Student: The target is an epoxide hydrolase from Marasmiaceae: MTTTAERDALISVLCQSWHWDSNDEHMIIFEAGGTGQLISRAEMNVWIASQFIWKALDSTSAPVSRNQLCIEMQLTETRVPPWDSPSFTGRINEQVLTREAFVPKLYVITLERGTFLTSLDTQYKHKGGPEYSFQMTFDRSPYPPREEWREPEGGPETLKIWEKKTFCAGKIEGGEKKSWFKNLFQ

The starting nanobody, numbered sequentially, is: QVQLVESGGGLVQAGGSLRLSCAASGFIFGLAALGWYRQAPGKEREFVAAIISSGGDTYYADSVKGRFTISRDNAKNTVYLQMNSLKPEDTAVYYCAVVDLSSLDPSLFKFYWGQGTQVTVSS

Folding the sequences together gives this model.
């Protein structure tokens, strides 16, 4: 069983900006106060720009590993900046998602430290892309499943938004991307 | 209350094999780097091998590459060192080491050591 100190460390790691790609099109941000942001966009289109609420839970259905956290997460209709501006007229959040997208949902999140590429760069095998020191994997995508979209055809279907569940954080700066690991042990 | 307990050391003939184990607790195994150091009598402690994630990120000292393999079992919170083709110069006390990488601030990384296990390779 995870101790209180270990659980607090996992929550601290969770509270970062997490990226599915290096252009910040599909990302999730957890904030320590129990809020966060879920974003899905491409070029001129934004489908999701939702403030969500969340809390960490004790295990509810199965034992979790020591590097896992069980959370409850609920999307809201509240728009996050800059898409909360009165000048923004796009259809987002509740205008593209059904009510089922906004009910509380349970997730198991796995957190790892290492050297990671974004999921997008991994799919295209772009070994020279930006590297990150943390990876987060949901047991199922934090993006609403296909049946919770009003009109999933087109962009959402093409991008497979509801399949995105692995994100990275803590961009590694500098020239030698593996040198930080070796330097731990000198 | 980090605890590191090494086992698997002993006496072995040159050319033989041993598998060292380190049972680790008191930190989040997936948010740590684990490794092995060794120290022969009258010599400085030297790095042997390290692992940071589920088998993907490993690093070895040149003197053991190809002969030693580090691995980890997250379910058992255990790191292993498989030592093959052992030589008399591998004789040393082997120490398990952990760096706790659960902080976002690198200045807060903490290094922990085990008590060591003796490996003796006879000619």
């Amino acid at each position: 069983m995870t101790t209180t100190a270990e659980r607090d460390a996992l929550i601290s790691v969770l509270c970062q900006s997490w990226h599915w790609d290096s252009n910040d099109e599909h990302m999730i941000i957890f904030e320590a106060g129990g809020t966060g942001q879920l974003i899905s966009r491409a070029e001129m289109n934004v489908w999701i720009a939702s403030q969500f609420i969340w809390k960490a839970l004790d295990s509810t259905s199965a034992p979790v590993s020591r590097n896992q956290l069980c959370i409850e997460m609920q999307l809201t209709e509240t728009r996050v900046p800059p898409w909360d501006s009165p000048s923004f007229t796009g259809r987002i959040n509740e205008q593209v998602l059904t009510r089922e997208a906004f009910v509380p949902k349970l997730y198991v999140i796995t957190l790892e430290r290492g050297t990671f590429l974004t999921s997008l760069d991994t799919q295209y095998k772009h070994k020279g892309g930006p590297e990150y020191s943390f990876q987060m994997t949901f047991d199922r995508s934090p993006y609403p499943p296909r049946e919770e979209w009003r009109e999933p055809e087109g962009g959402p279907e093409t991008l497979k938004i509801w399949e995105k569940k692995t994100f990275c954080a803590g961009k590694i700066e500098g020239g030698e991307k593996k040198s930080w690991f070796k330097n731990l042990f000198q | 209350q980090v605890q590191l307990v090494e086992s698997g050391g002993g006496l072995v003939q040159a050319g033989g094999s041993l598998r060292l184990s380190c049972a680790a607790s008191g930190f989040i195994f997936g948010l740590a780097a684990l490794g092995w150091y060794r120290q022969a009598p009258g010599k400085e402690r030297e790095f042997v091998a390290a692992i940071i994630s589920s088998g993907g990120d490993t690093y070895y000292a040149d003197s053991v590459k190809g002969r030693f393999t580090i691995s980890r079992d997250n379910a058992k919170n255990t790191v292993y060192l498989q030592m093959n083709s052992l030589k008399p110069e591998d004789t040393a006390v082997y120490y398990c080491a952990v760096v706790d990488l659960s902080s976002l601030d690198p200045s807060l990384f903490k290094f922990y050591w085990g008590q060591g296990t003796q490996v003796t390779v006879s000619s």

Tutor: All structures and binding effects here are computed, not measured.

Student: How do I28K and L104S together change binding? The binder's I28, in CDR1, rests against target E6, L10 and N67, and its L104, in CDR3, against Q16 and F134.

Tutor: They erode predicted binding severely, leaving no reliable pose. Both trade a hydrophobic side chain for a polar one, which may spoil the packing, but this pair cannot separate their effects.

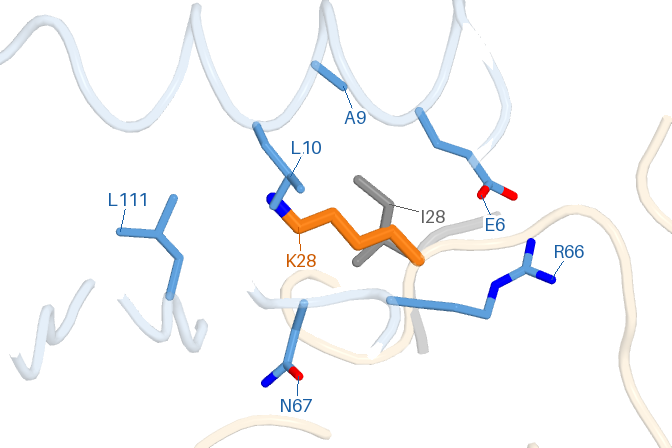
I28K on the earlier pose near target E6, L10 and N67, with the old side chain gray, the new one orange and target residues blue. Here and below, any dashes link polar atoms that lie close in one sampled model; the description keeps to bonds found in a majority of the models.

Student: Do G26D and S103G favour complex formation? In CDR1, G26 grazes target E6 and R66; in CDR3, S103 hydrogen-bonds to R113 through its backbone.

Tutor: The pair is predicted to disfavour it strongly, and the binder's placement becomes uncertain. Aspartate might repel E6, or glycine might loosen CDR3.

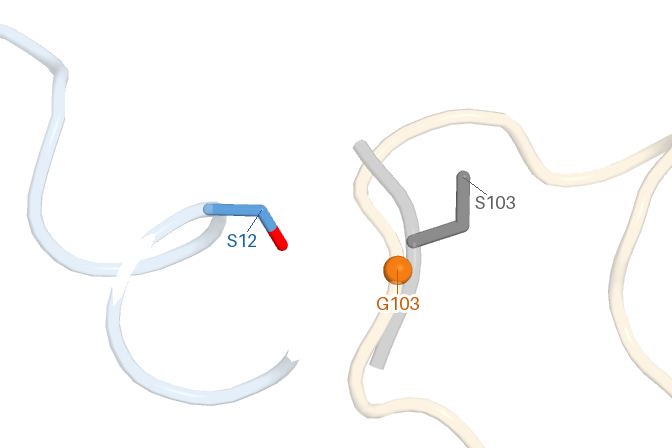
S103G beside target S12.

Student: Which way does binding move with S54G and G55S in CDR2? S54 only brushes target E112, and G55 has no consistent contact.

Tutor: Upward, in the prediction, so this becomes the reference. G54 makes a backbone-to-backbone hydrogen bond with target R113. S55 lies against G114, T115 and F116 and bonds to T115's backbone. Elsewhere, binder F109 gains target W180, while I52 loses G114 and W180, and Y59 loses K182. Moving the glycine probably lets the loop fit closer, though neither replacement can claim the credit alone.

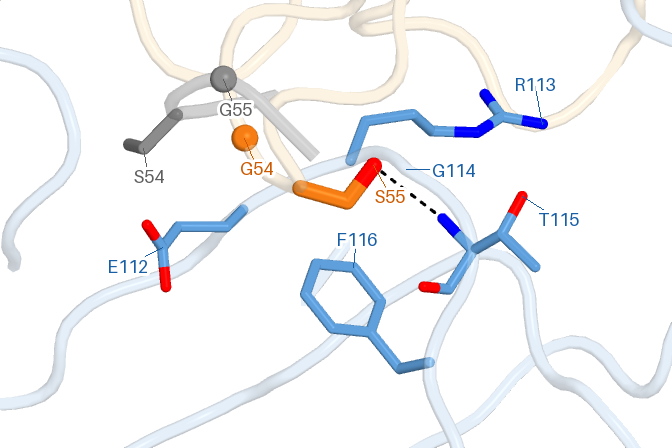
S54G and G55S, with the old binder overlaid on the new pose, beside target E112 through F116.

Student: Is binding enhanced by A33V? This CDR1 alanine sits against target F185.

Tutor: No, predicted binding is greatly diminished, with no dependable pose. Binder Y37, F47 and V99 also gather around F185, so there may be no room for a branched side chain.

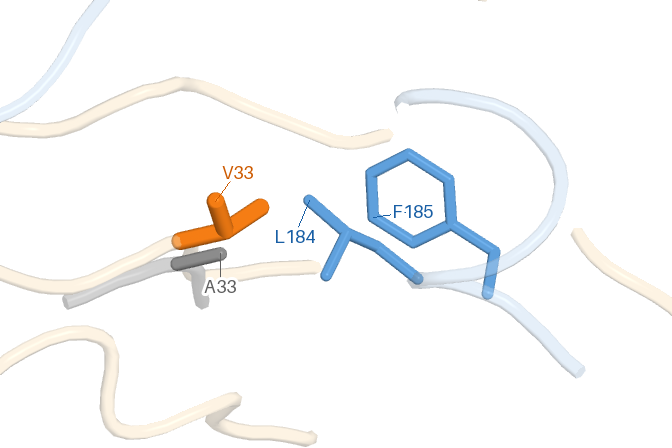
A33V beside target L184 and F185.

Student: Should I worry about L101W? L101 in CDR3 touches target R113 and L184, and its backbone bonds to R113.

Tutor: Yes, binding is predicted to worsen sharply, and no convincing complex emerges. Tryptophan is likely too bulky for the space leucine fills.

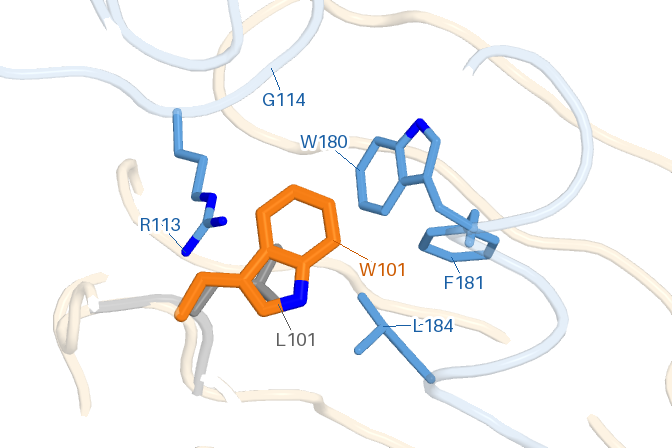
L101W among target R113, W180, F181 and L184.

Student: Does S103Y compromise binding relative to the reference? S103 has that backbone bond to target R113.

Tutor: Yes, heavily, according to the model. Yet the bond survives, and binder V99 gains contact with target L184, so the contacts don't explain the loss.

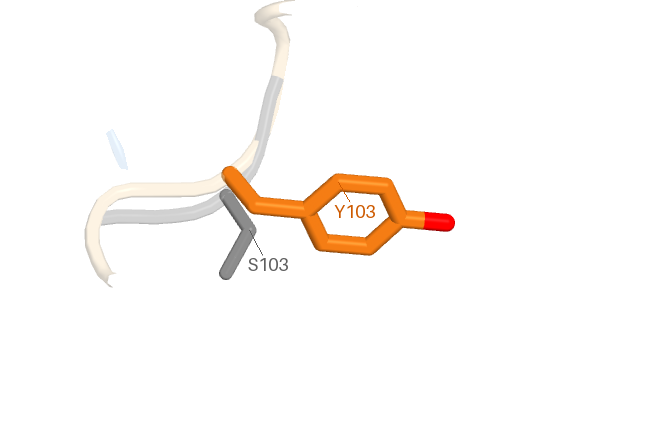
S103Y, with no target residue near enough to show.

Student: What do F27Y and Y59K do together? F27 in CDR1 now just skims target E6 and R66, while Y59 in CDR2 leans on F181 and F185.

Tutor: They cut expected binding drastically, and the pose is unresolved. Lysine removes an aromatic partner for two phenylalanines, a plausible cost, but F27Y could contribute too.

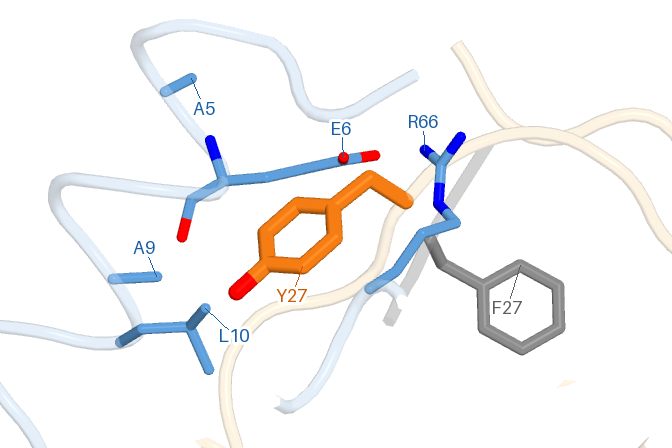
F27Y on the earlier pose, near target E6, L10 and R66.

Student: Is the complex favoured by L104G? In the reference, L104 contacts target V13, Q16 and F134.

Tutor: It is strongly disfavoured in the model, with no trustworthy pose. Glycine presumably leaves that largely hydrophobic patch uncovered and makes the loop floppier.

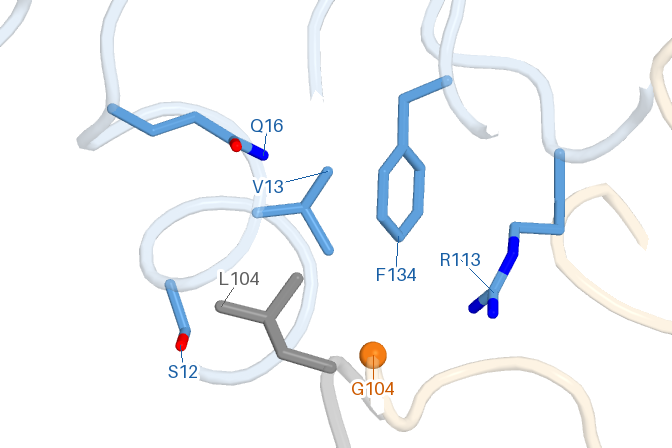
L104G near target V13, Q16 and F134.

Student: Where does S55H take binding? S55 lies along target G114, T115 and F116, bonding to T115's backbone.

Tutor: Downward, by prediction. H55 makes a backbone bond with T115, touches T115, F116 and L117, and hydrogen-bonds to E131. Binder I52 regains target G114 and W180, and A50 gains F181, while F109 loses W180. The larger ring may sit less snugly by G114; extra contacts need not mean a better design.

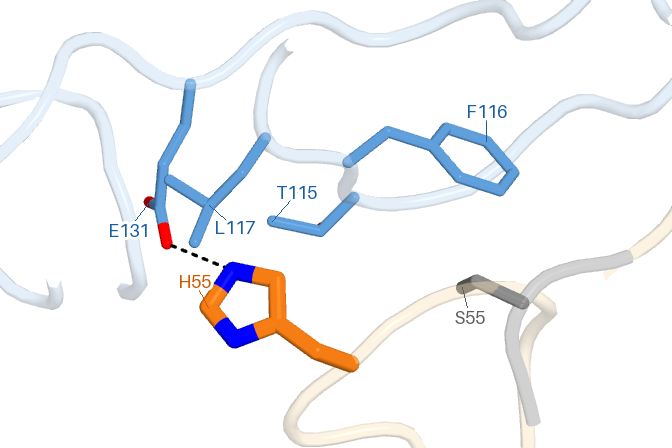
S55H, with the old binder overlaid on the new pose, near target T115, F116, L117 and E131.

Student: Does S103A enhance binding? Again, the serine's contact is its backbone bond to target R113.

Tutor: No, computed binding is much diminished. That bond remains, though binder S55 loses its bond to target T115's backbone. Since alanine and tyrosine both fare badly, serine's small polar side chain may help shape CDR3.

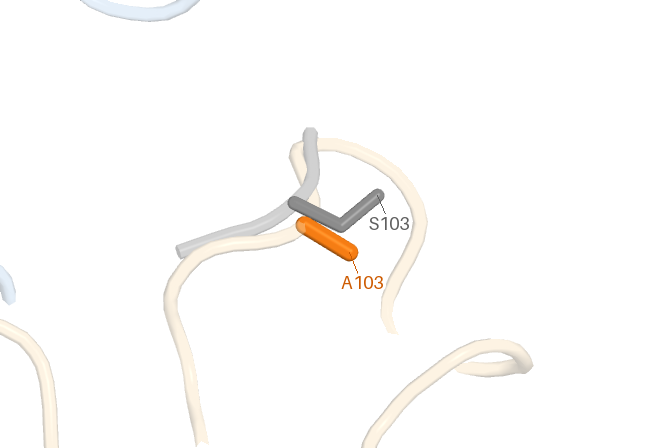
S103A, with no target residue within drawing range.

Student: Is D57F cause for concern? D57 in CDR2 hydrogen-bonds to target T115.

Tutor: Yes, predicted binding falls steeply, without a settled pose. Phenylalanine cannot form that side-chain bond, and its ring may crowd the loop.

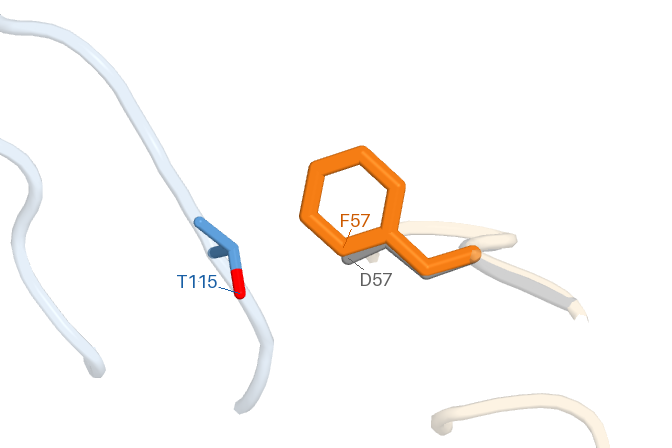
D57F on the earlier pose, beside target T115.

Student: Does L104S by itself compromise binding? It replaces the leucine against target V13, Q16 and F134.

Tutor: Yes, the model has it far below the reference and cannot place it reliably. So this replacement is costly even without I28K, probably because serine is too small and polar for the patch.

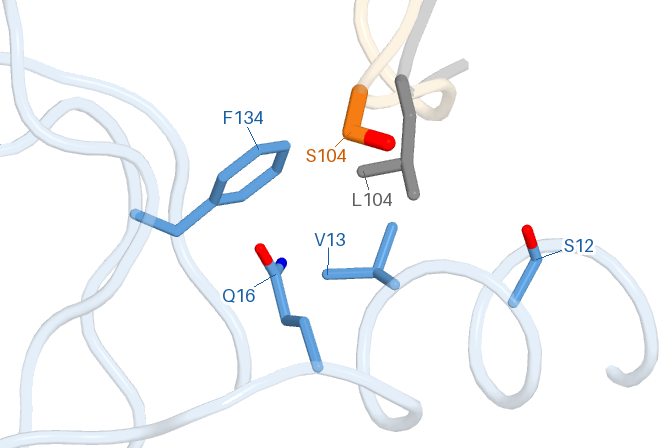
L104S near target V13, Q16 and F134.

Student: How does binding change with F27Y plus L104M? F27 hardly reaches target E6 and R66, and L104 covers V13, Q16 and F134.

Tutor: It drops greatly in the prediction, with no clear pose. Methionine is hydrophobic but longer and more flexible, so it may fit poorly. However, F27Y appears in another much weaker pair, so either could be responsible.

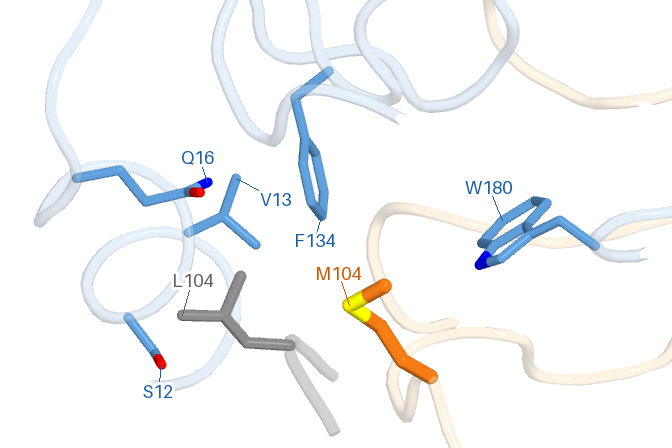
L104M on the earlier pose, near target V13, Q16, F134 and W180.

Student: Does L104V favour or disfavour the complex? It replaces that same leucine on target V13, Q16 and F134.

Tutor: It is predicted to favour it, and joins S54G and G55S in the reference. V104 keeps Q16 and F134 but gives up V13, while binder I52 gains target R113, G114 and W180. A compact, branched side chain may preserve the hydrophobic cover that glycine and serine lack while letting the binder settle closer.

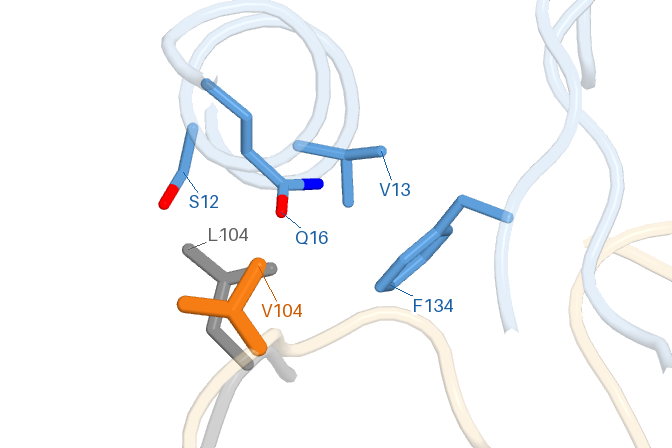
L104V near target V13, Q16 and F134.

Student: Which direction does binding go with T58N? T58 in CDR2 has only a glancing contact with target F181.

Tutor: Far downward in the model, with the pose in doubt. So light a contact doesn't account for that; threonine may instead support the local strand shape.

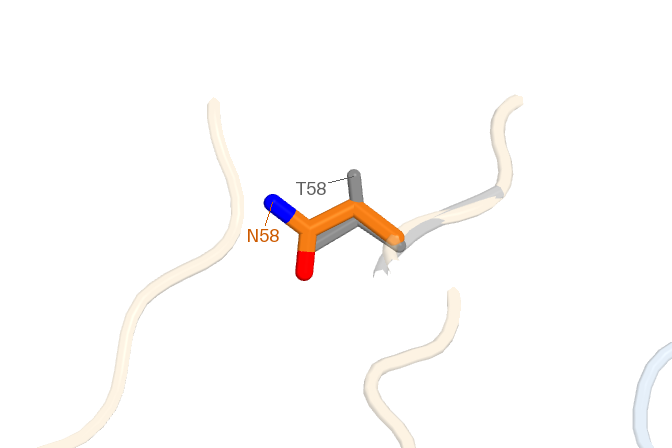
T58N on the earlier pose, with no target residue close enough to appear.

Student: Is binding enhanced by L101E? L101 still touches target R113 and L184, with its backbone bond to R113.

Tutor: No, it is expected to be much weaker. E101 keeps its R113 contacts but loses L184. Binder A33, Y37 and F47 all leave target F185, with A33 moving to W180 and the other two to F181. A charge beside this hydrophobic helix seems to shift its seating, despite the nearby arginine.

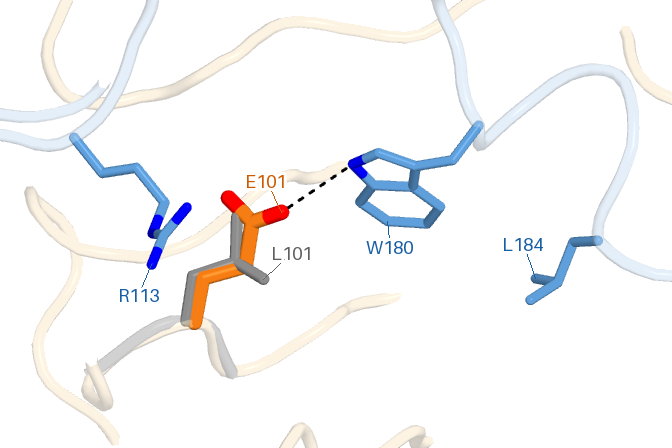
L101E near target R113, W180 and L184.

Student: Should I worry about F109Y? F109 in CDR3 rests on target L184.

Tutor: No, it should enhance predicted binding, and it becomes the reference. Y109 keeps L184 and hydrogen-bonds to target R113, presumably through its added hydroxyl. Binder S55 also gains a backbone bond with R113. Tyrosine appears to suit a spot where a hydrophobic surface meets a charged side chain.

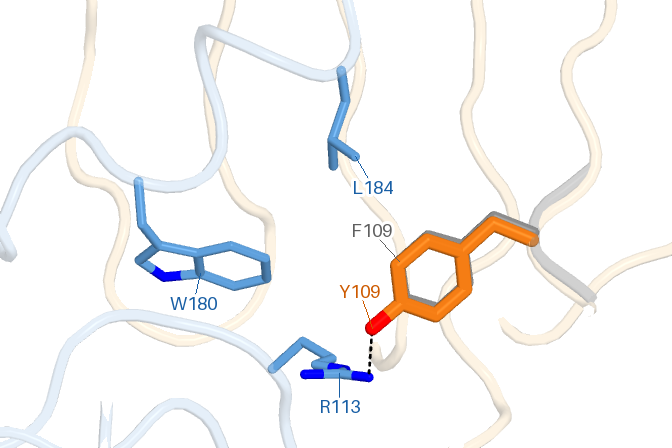
F109Y near target R113, W180 and L184.

Student: Which design is best overall, and what does this target want?

Tutor: The best carries S54G, G55S, L104V and F109Y, and is predicted to bind far better than the start, with a confidently modelled interface: QVQLVESGGGLVQAGGSLRLSCAASGFIFGLAALGWYRQAPGKEREFVAAIISGSGDTYYADSVKGRFTISRDNAKNTVYLQMNSLKPEDTAVYYCAVVDLSSVDPSLYKFYWGQGTQVTVSS

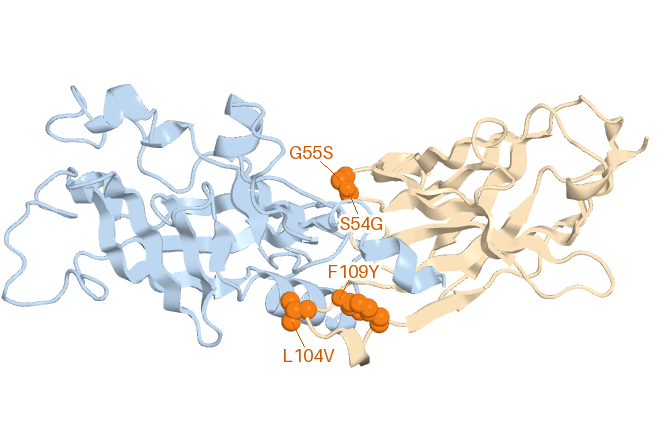
The final complex, with the target pale blue, the binder pale orange and the changed side chains as orange spheres.

The predictions favour hydrophobic and aromatic cover for the target's W180 to F185 helix. Binder A33, Y37, F47, A50, V99 and F111 surround F185, while I52 and Y59 meet F181. Position 33 does best small, and 101, against L184, does best as leucine.

Target R113 is the hydrogen-bonding hub, engaging the backbones of binder G30, G54, S55, L101 and S103, along with Y109. The favoured choices are glycine and serine at 54 and 55, serine at 103 and tyrosine at 109. Compact, hydrophobic V104 suits target Q16 and F134, and I28 covers E6, L10 and N67.

The predictions argue against extra bulk at 33, 55, 57 and 101, a negative charge at 101, and glycine or serine at 104. They also favour keeping S103 and T58, whose side chains seem to matter despite making little contact with the target.